# Fitting a minibinder to an HMA domain-containing protein

The surface covered by this binder is a helix and a neighboring strand of an HMA domain-containing protein from Flavobacteriia. Glutamates cluster toward one end of the helix, a phenylalanine sits at the other, and the strand offers both aromatic and acidic side chains.

Target sequence: MKTIVLIALLTVVGTAWGQKAPKTQTIVIHTSAECAECEERLESGLNFTKGVSFAELDLETRDVTIKYSTKKMTPEKLRSIINELGYDADGTKAKPEALEKLPSCCKPGGMEKHE

Starting minibinder, 94 residues: SEERRRRFARELLRLFYEGAEEAVIELPASRRAKRRLRRRLMRIIREVEGAGEVTKRLTEDAILDMVFAMRRFGVPYSYLKEFKRRMYIFVNAN

In silico complex, binder last:
């Protein structure tokens, strides 16, 4: 299954070739997102961000794969956006205010509570 | 333009209807549970259809509502991923 993903990524990169169109790139960012609600909130926030064309979280690895326009977006901005959504992104930390707004099951220790 | 907005709304609704029908097919449940899911999804779609303008926010809310409904009813995760992938690619291409 990894082979199929790699082929798709290469195909997408090639479609902008020769037209001076904005290049697209794919990045994988490790996040603190652990639960189903986190998946939906993070994916929605990223997919509705200008410059992001696709974002998908793998809950098992907590890695989000993001396809983005290099003209409109940077990896640094992507990590910052994830932090503003309330999640850690690689070595960067969630904004405390955003983390506090998440459902209790999405906060540190929230999954340990029976709710 | 107005023409582009109308084309976006028509294609969005088509994808919603198709996605809802497929979700009901994929649900491993009784005919009664399938009918309940269909009614829930159709309500969401009709709210978008009846809106005066299909904004980005309305589109995002509708996709989330459909996904959360599908999750609550027990639609297989593999289909949820396919539905989201299709919808997010569409939204970002337009």
């Amino acid at each position: 299954m990894k082979t199929i993903v790699l082929i798709a990524l290469l195909t997408v990169v090639g479609t902008a070739w020769g037209q001076k169109a904005p290049k697209t790139q794919t990045i994988v960012i490790h996040t603190s997102a652990e639960c189903a609600e986190c998946e939906e909130r993070l994916e929605s926030g990223l997919n509705f961000t200008k410059g992001v064309s696709f974002a998908e979280l793998d809950l098992e690895t907590r890695d989000v794969t993001i396809k983005y326009s290099t003209k409109k977006m940077t990896p640094e901005k992507l990590r910052s956006i994830i932090n503003e959504l309330g999640y850690d992104a690689d070595g960067t930390k969630a904004k405390p205010e955003a983390l506090e707004k998440l459902p209790s099951c999405c906060k540190p220790g929230g999954m340990e509570k029976h709710e | 333009s107005e023409e582009r907005r109308r084309r976006f709304a028509r294609e969005l609704l088509r994808l919603f209807y198709e996605g809802a029908e497929e979700a009901v097919i994929e649900l491993p449940a009784s005919r009664r549970a399938k009918r309940r899911l269909r009614r829930r999804l159709m309500r969401i779609i009709r709210e978008v259809e009846g809106a005066g303008e299909v904004t980005k926010r309305l589109t995002e809310d509708a996709i989330l509502d459909m996904v959360f409904a599908m999750r609550r009813f027990g639609v297989p995760y593999s289909y949820l991923k396919e539905f989201k992938r299709r919808m997010y690619i569409f939204v970002n291409a337009n």

The binder's helices 3 and 4 face the target's Glu39, Glu40, Glu43, Ser44, Asn47 and Phe48, and helix 4 also reaches target strand residues Ser53, Phe54 and Glu56. Each trial makes replacements in the binder, building on the best design so far and being compared with it. All structures and binding outcomes here are computed predictions, not measurements.

## Trial 1: p.Lys84Gly

The replacement p.Lys84Gly is predicted to destabilize the complex greatly. On helix 4, Lys84 forms salt bridges with target Glu39, Glu40 and Glu43. Glycine removes that positive charge and tends to loosen helices, either of which could explain why the variant cannot be placed reliably.

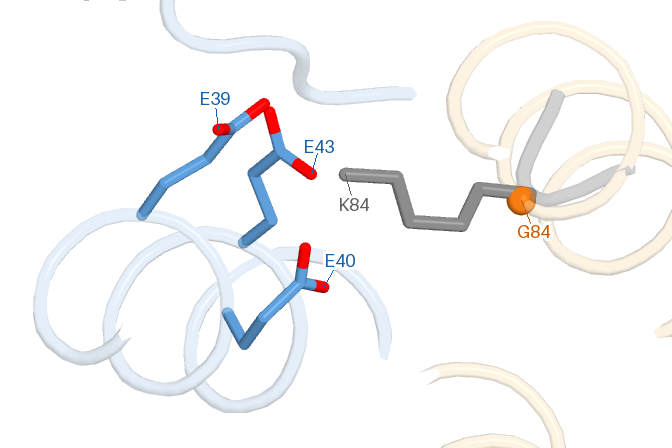
Overlay of p.Lys84Gly on the earlier pose, with the old residue gray, the new one orange, and target Glu39, Glu40 and Glu43 blue. In every panel, a dashed line is a polar contact in that particular model; the text goes by what most predictions agree on, which may be fewer bonds.

## Trial 2: p.Tyr77Asp

With p.Tyr77Asp, the design is about equal by the score, and the replacement is not kept. Tyr77, on helix 4, rests against target Glu39 and hydrogen bonds to it, whereas aspartate makes no lasting contact. Binder Arg71 also loses its packing against target Glu40. These contacts appear dispensable here.

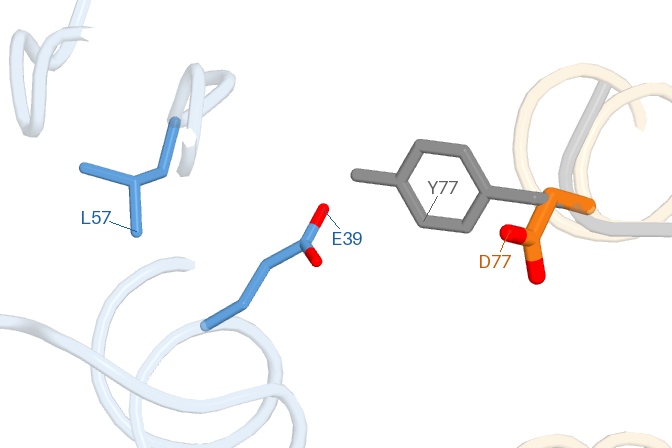
The site of p.Tyr77Asp, with target Glu39 and Leu57.

## Trial 3: p.Glu60Val and p.Arg71Leu

Together, p.Glu60Val and p.Arg71Leu are far inferior by the score. On helix 3, Glu60 hydrogen bonds to target Ser44 and touches Phe48, while Arg71 forms salt bridges with target Glu39 and Glu40. Nonpolar side chains can supply neither kind of bond, which may explain the uncertain pose, but their separate effects are unknown.

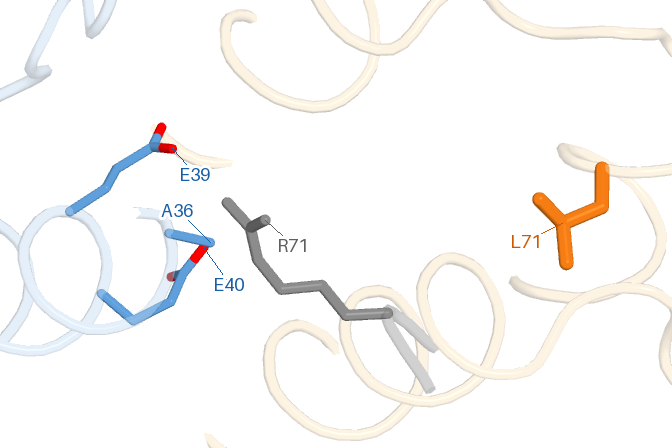
Overlay of p.Arg71Leu on the earlier pose, near target Ala36, Glu39 and Glu40.

## Trial 4: p.Val91Glu

The prediction for p.Val91Glu is a less stable complex. Val91, near the end of helix 4, lies against target Phe48. The variant has no dependable pose, but a carboxylate is plausibly a poor substitute for a nonpolar group beside this ring.

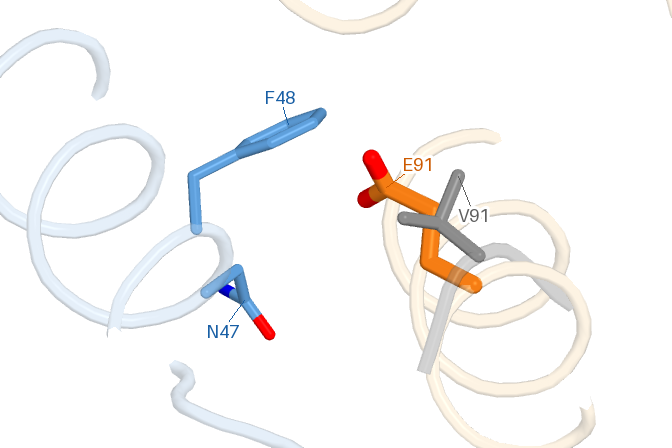
Overlay of p.Val91Glu on the earlier pose, beside target Asn47 and Phe48.

## Trial 5: p.Arg71Asn and p.Asn92Asp

Combining p.Arg71Asn with p.Asn92Asp is predicted to destabilize the complex severely. Position 71 loses the charge that pairs with the target's glutamates. On helix 4, Asn92 hydrogen bonds to the target backbone at Asn47, Val52 and Ser53, and aspartate lacks its side-chain donor. Either loss may contribute, and the new arrangement is uncertain.

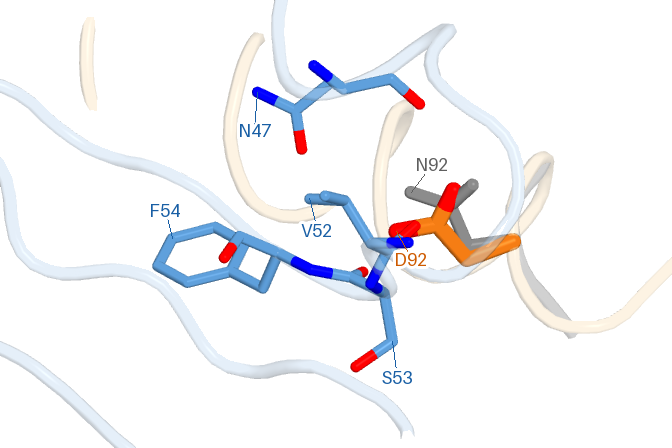
Overlay of p.Asn92Asp on the earlier pose, with target Asn47, Val52, Ser53 and Phe54.

## Trial 6: p.Lys81Gln

By the score, p.Lys81Gln is far inferior. Lys81, on helix 4, only grazes target Glu56, so direct contacts do not explain the large loss or the unreliable pose. Longer-range attraction to the acidic surface is one possibility.

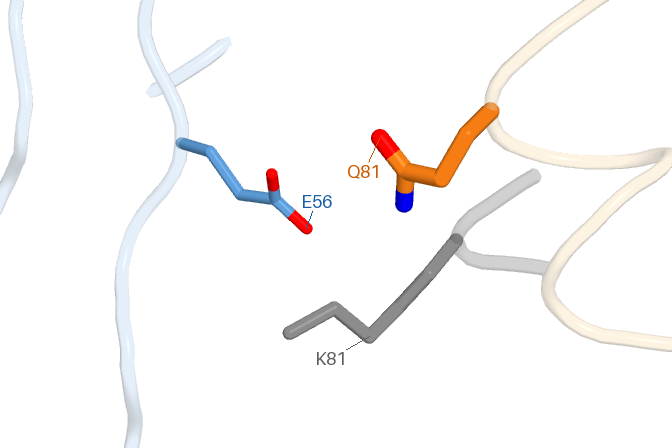
The site of p.Lys81Gln, with target Glu56.

## Trial 7: p.Tyr77Ala and p.Arg85Thr

Strong destabilization is predicted for p.Tyr77Ala with p.Arg85Thr. Alanine removes the ring and hydroxyl that meet target Glu39. Threonine lacks the reach and charge of helix 4's Arg85, which lies against target Phe54 and pairs with Glu56. No trustworthy pose emerges. The earlier tolerance at position 77 points toward position 85, without isolating it.

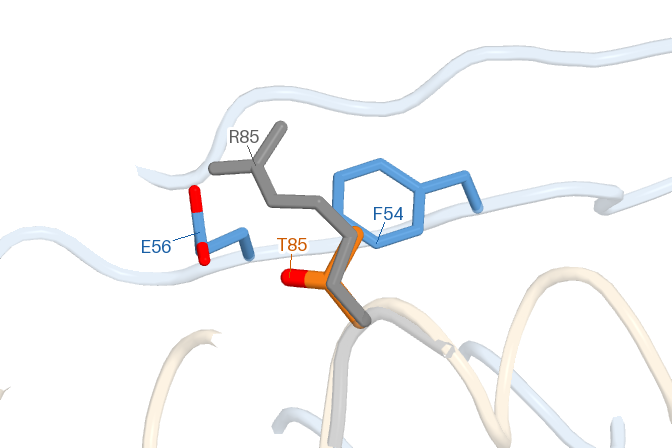
Overlay of p.Arg85Thr on the earlier pose, by target Phe54 and Glu56.

## Trial 8: p.Phe68Tyr

The replacement p.Phe68Tyr is superior by the score and is carried forward. Both rings sit against target Glu40 from helix 3, while binder Glu60 loses its hydrogen bond to target Ser44 in the variant. A hydroxyl may suit the polar surroundings, but no new contact accounts for the gain.

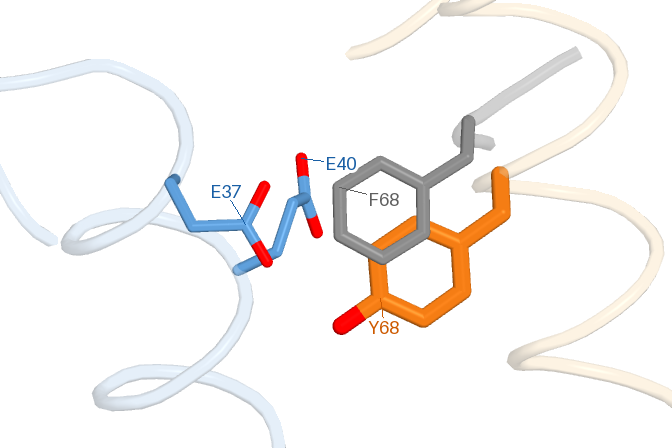
The site of p.Phe68Tyr, with target Glu37 and Glu40.

## Trial 9: p.Lys56Tyr and p.Tyr68Asp

The pair p.Lys56Tyr and p.Tyr68Asp is predicted to destabilize the complex greatly. Lys56, on helix 3, merely brushes target Phe48, while Tyr68 leans on target Glu40. Removing a positive charge and adding a negative one could each disfavor this acidic surface, although the pose is too uncertain to tell.

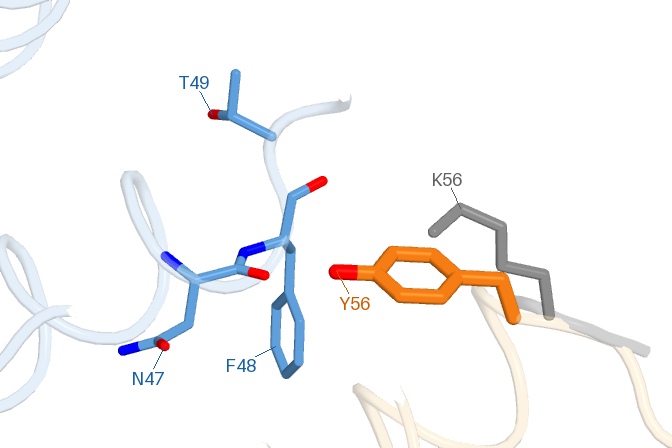
Overlay of p.Lys56Tyr on the earlier pose, near target Asn47, Phe48 and Thr49.

## Trial 10: p.Glu60Gln and p.Leu80Ile

The pair p.Glu60Gln and p.Leu80Ile is predicted to stabilize the complex greatly, and both join Tyr68 in the best design so far. Gln60 keeps the contact with target Phe48 and restores the hydrogen bond to Ser44, while shedding a negative charge. On helix 4, Leu80 scarcely reaches target Glu40, and Ile80 has no persistent target contact. The neutral amide offers the more visible explanation, but isoleucine could contribute through the binder's own packing.

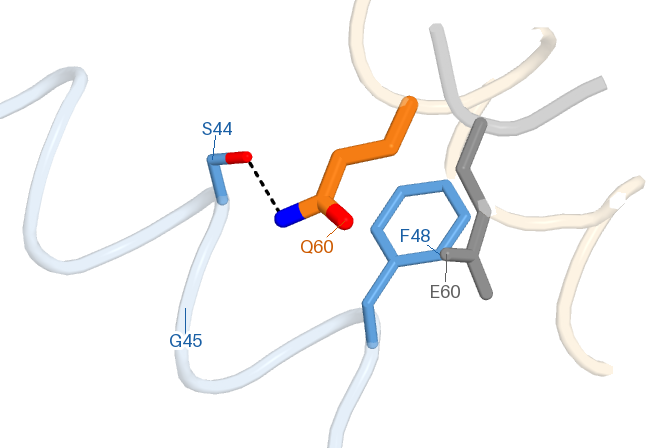
The site of p.Glu60Gln, with target Ser44, Gly45 and Phe48.

## Trial 11: p.Gln60Ser and p.Arg85Ser

A design with p.Gln60Ser and p.Arg85Ser is far inferior by the score. Ser60 preserves the contacts with target Ser44 and Phe48. Ser85 still touches target Phe54 but loses Glu56, which now pairs with binder Lys81. Losing the arginine's salt bridge is a plausible cause, though the replacements are not separated.

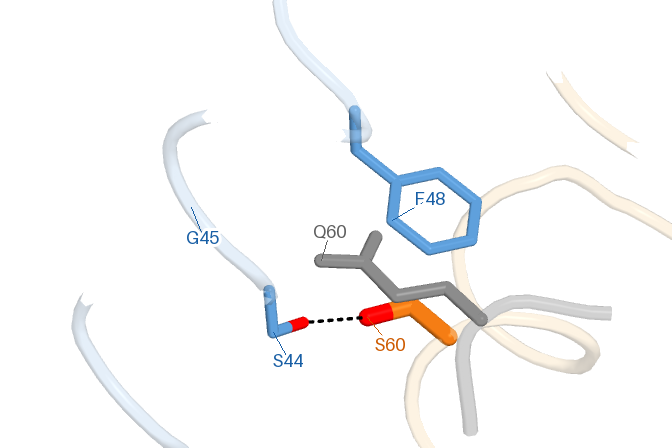
The site of p.Gln60Ser, with target Ser44, Gly45 and Phe48.

## Trial 12: p.Lys84Arg and p.Tyr88Trp

Introducing p.Lys84Arg and p.Tyr88Trp is predicted to destabilize the complex sharply. Arginine keeps the charge facing the target's glutamates but changes its shape. Tryptophan enlarges the helix 4 ring that rests on target Asn47 and Phe48. Either could crowd the interface, though no reliable pose confirms this.

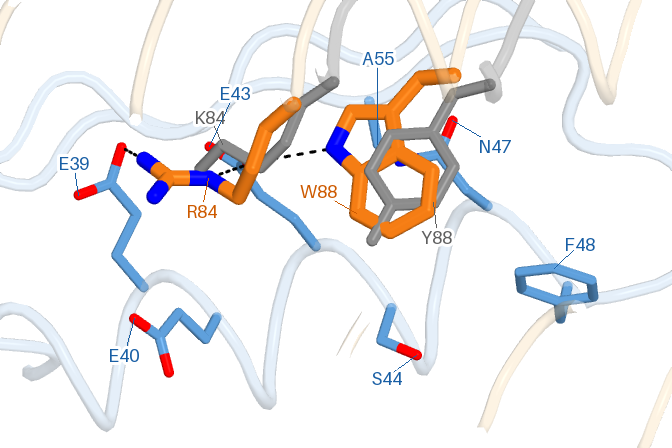
The sites of p.Lys84Arg and p.Tyr88Trp, with target residues including Glu39, Glu40, Glu43, Asn47 and Phe48.

## Trial 13: p.Lys84His

On its own, p.Lys84His is far inferior by the score. Histidine is shorter than lysine and mostly neutral, so it probably cannot sustain the salt bridges to target Glu39, Glu40 and Glu43. As with glycine, the binder's placement becomes doubtful.

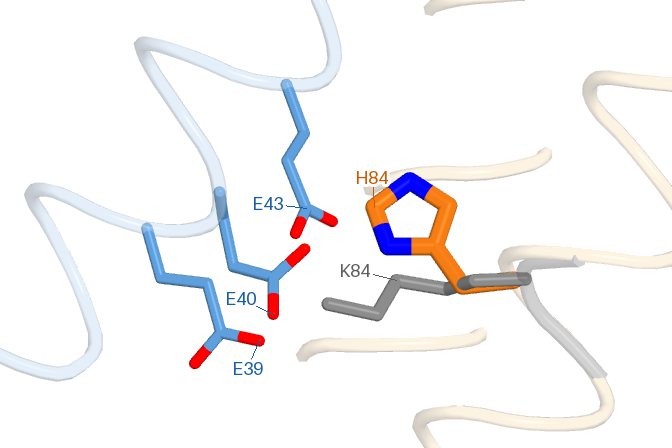
Overlay of p.Lys84His on the earlier pose, with target Glu39, Glu40 and Glu43.

## Trial 14: p.Ile63Thr

For p.Ile63Thr, the predicted destabilization is large. Threonine still meets target Phe48 from helix 3 but offers less nonpolar surface. Binder Gln60 loses its hydrogen bond to target Ser44, and binder Leu64 and Tyr77 lose their packing against target Ser44 and Glu39, respectively. The interface seems to shift, and a new salt bridge from binder Lys81 to target Glu56 does not compensate.

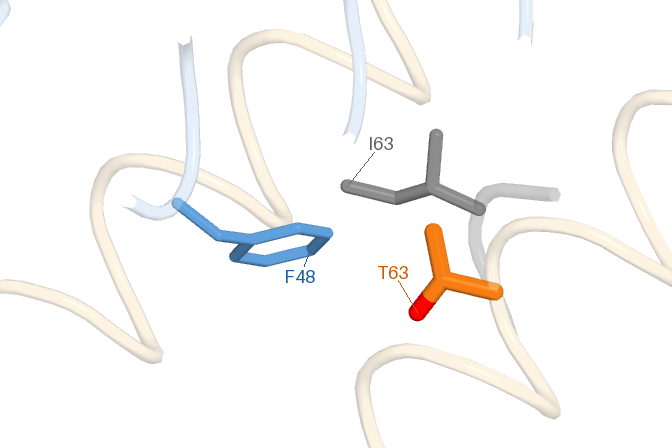
The site of p.Ile63Thr, with target Phe48.

## Trial 15: p.Leu64Val

The replacement p.Leu64Val is inferior by the score. From helix 3, leucine reaches target Glu40 and Ser44, whereas valine only skims Ser44. Binder Arg71 also loses its packing against target Glu40. Both side chains at position 64 are nonpolar, so length likely matters.

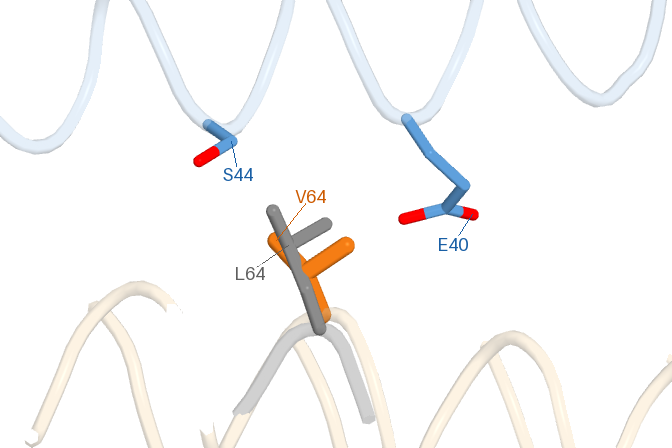
The site of p.Leu64Val, with target Glu40 and Ser44.

## Trial 16: p.Tyr77Ile and p.Lys84Met

With p.Tyr77Ile and p.Lys84Met, the complex is predicted to be much less stable. Isoleucine cannot reproduce the hydrogen bond to target Glu39, and methionine approximates lysine's length without its charge. The pose is unresolved. The result fits a need for lysine among the target's glutamates, although position 77 may contribute.

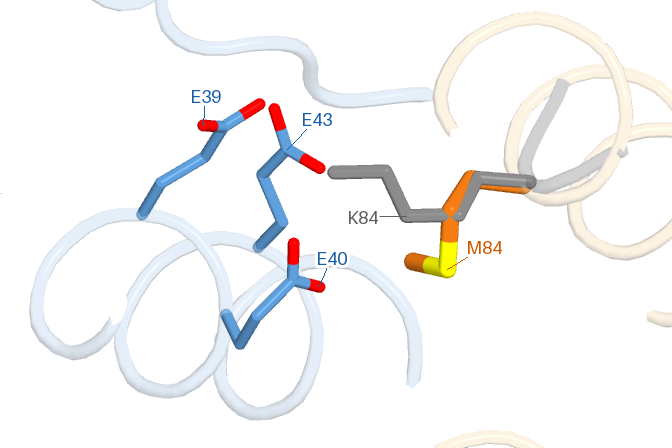
Overlay of p.Lys84Met on the earlier pose, with target Glu39, Glu40 and Glu43.

## Trial 17: p.Asn92Tyr

By the score, p.Asn92Tyr is inferior. Tyrosine lies against target Val52 and Ser53 but gives up asparagine's hydrogen bonds to the target backbone at Asn47 and Ser53. Binder Ile89 also loses contact with target Phe54. A small amide seems to fit this exposed backbone better than a ring.

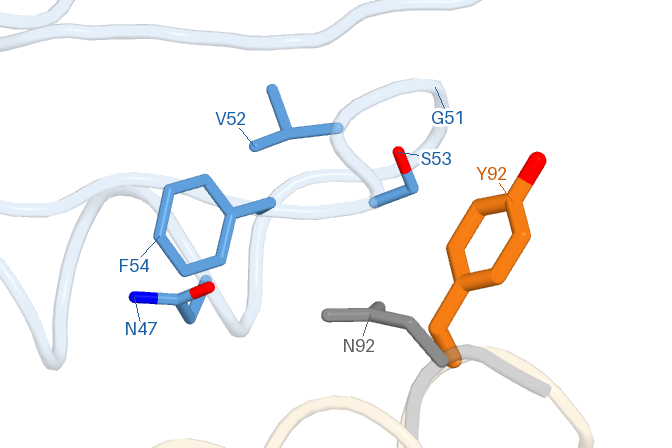
The site of p.Asn92Tyr, with target Asn47, Gly51, Val52, Ser53 and Phe54.

## Trial 18: p.Arg85Leu

Alone, p.Arg85Leu is predicted to destabilize the complex greatly. Leucine retains contact with target Phe54 but loses the salt bridge to Glu56, which again pairs with binder Lys81. Binder Leu64, Ile89 and Asn92 also lose contacts with target Ser44, Phe54 and Asn47, respectively. Arginine's reach and charge probably help seat the wider interface.

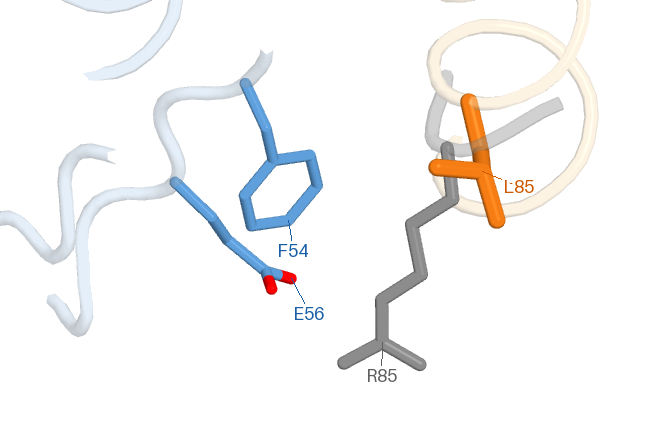
The site of p.Arg85Leu, with target Phe54 and Glu56.

## Trial 19: p.Tyr68Phe and p.Arg71Asn

The combination of p.Tyr68Phe and p.Arg71Asn is inferior by the score. Phe68 touches target Glu37 as well as Glu40, but Asn71 lacks arginine's salt bridges to target Glu39 and Glu40 and hardly reaches the latter. Both the missing charge and the reversal of trial 8 may contribute.

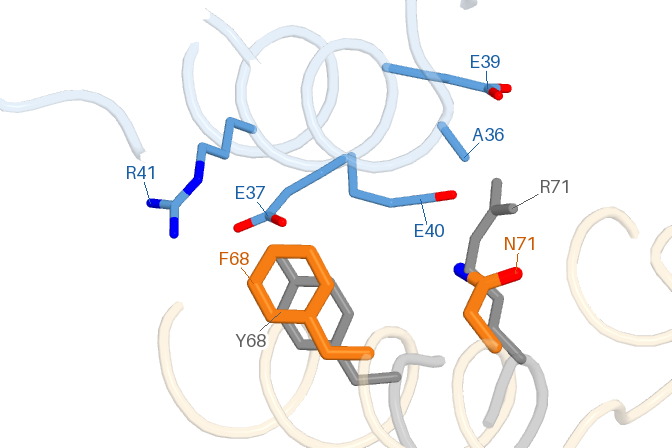
The sites of p.Tyr68Phe and p.Arg71Asn, with target Ala36, Glu37, Glu39, Glu40 and Arg41.

## What this target wants from a binder

The best design overall comes from trial 10. It carries p.Glu60Gln, p.Phe68Tyr and p.Leu80Ile, is far superior to the start by the score, and has a confidently predicted interface.

Final sequence: SEERRRRFARELLRLFYEGAEEAVIELPASRRAKRRLRRRLMRIIREVEGAGEVTKRLTQDAILDMVYAMRRFGVPYSYIKEFKRRMYIFVNAN

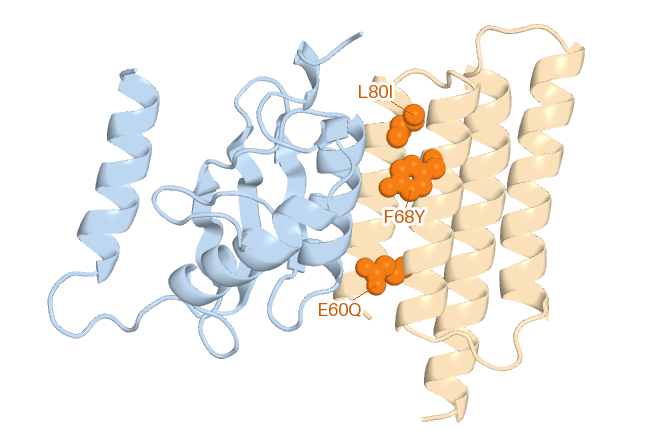
The final complex, with the target pale blue, the binder pale orange, and side chains that differ from the start as orange spheres.

The predictions favor long, positive side chains facing the target's acids: binder Lys84 at Glu39, Glu40 and Glu43, and binder Arg85 across Phe54 and Glu56. Binder Lys81 is also favored despite little direct contact. Arg71 probably helps too, although it is only ever replaced alongside another residue.

Around target Phe48, the predictions favor nonpolar Ile63 and Val91 on the binder, accompanied by Tyr88. Binder Leu64 supplies reach toward target Glu40 and Ser44, Tyr68 is preferred to phenylalanine, and Asn92 offers a compact amide to the target backbone. The binder's neutral Gln60, which hydrogen bonds to target Ser44, is favored jointly with Ile80.

The changes to avoid, by these predictions, are removing positive charge near the target's glutamates, putting polar groups in place of the nonpolar ones beside its Phe48, shortening binder Leu64, and swapping binder Asn92 for a bulky ring.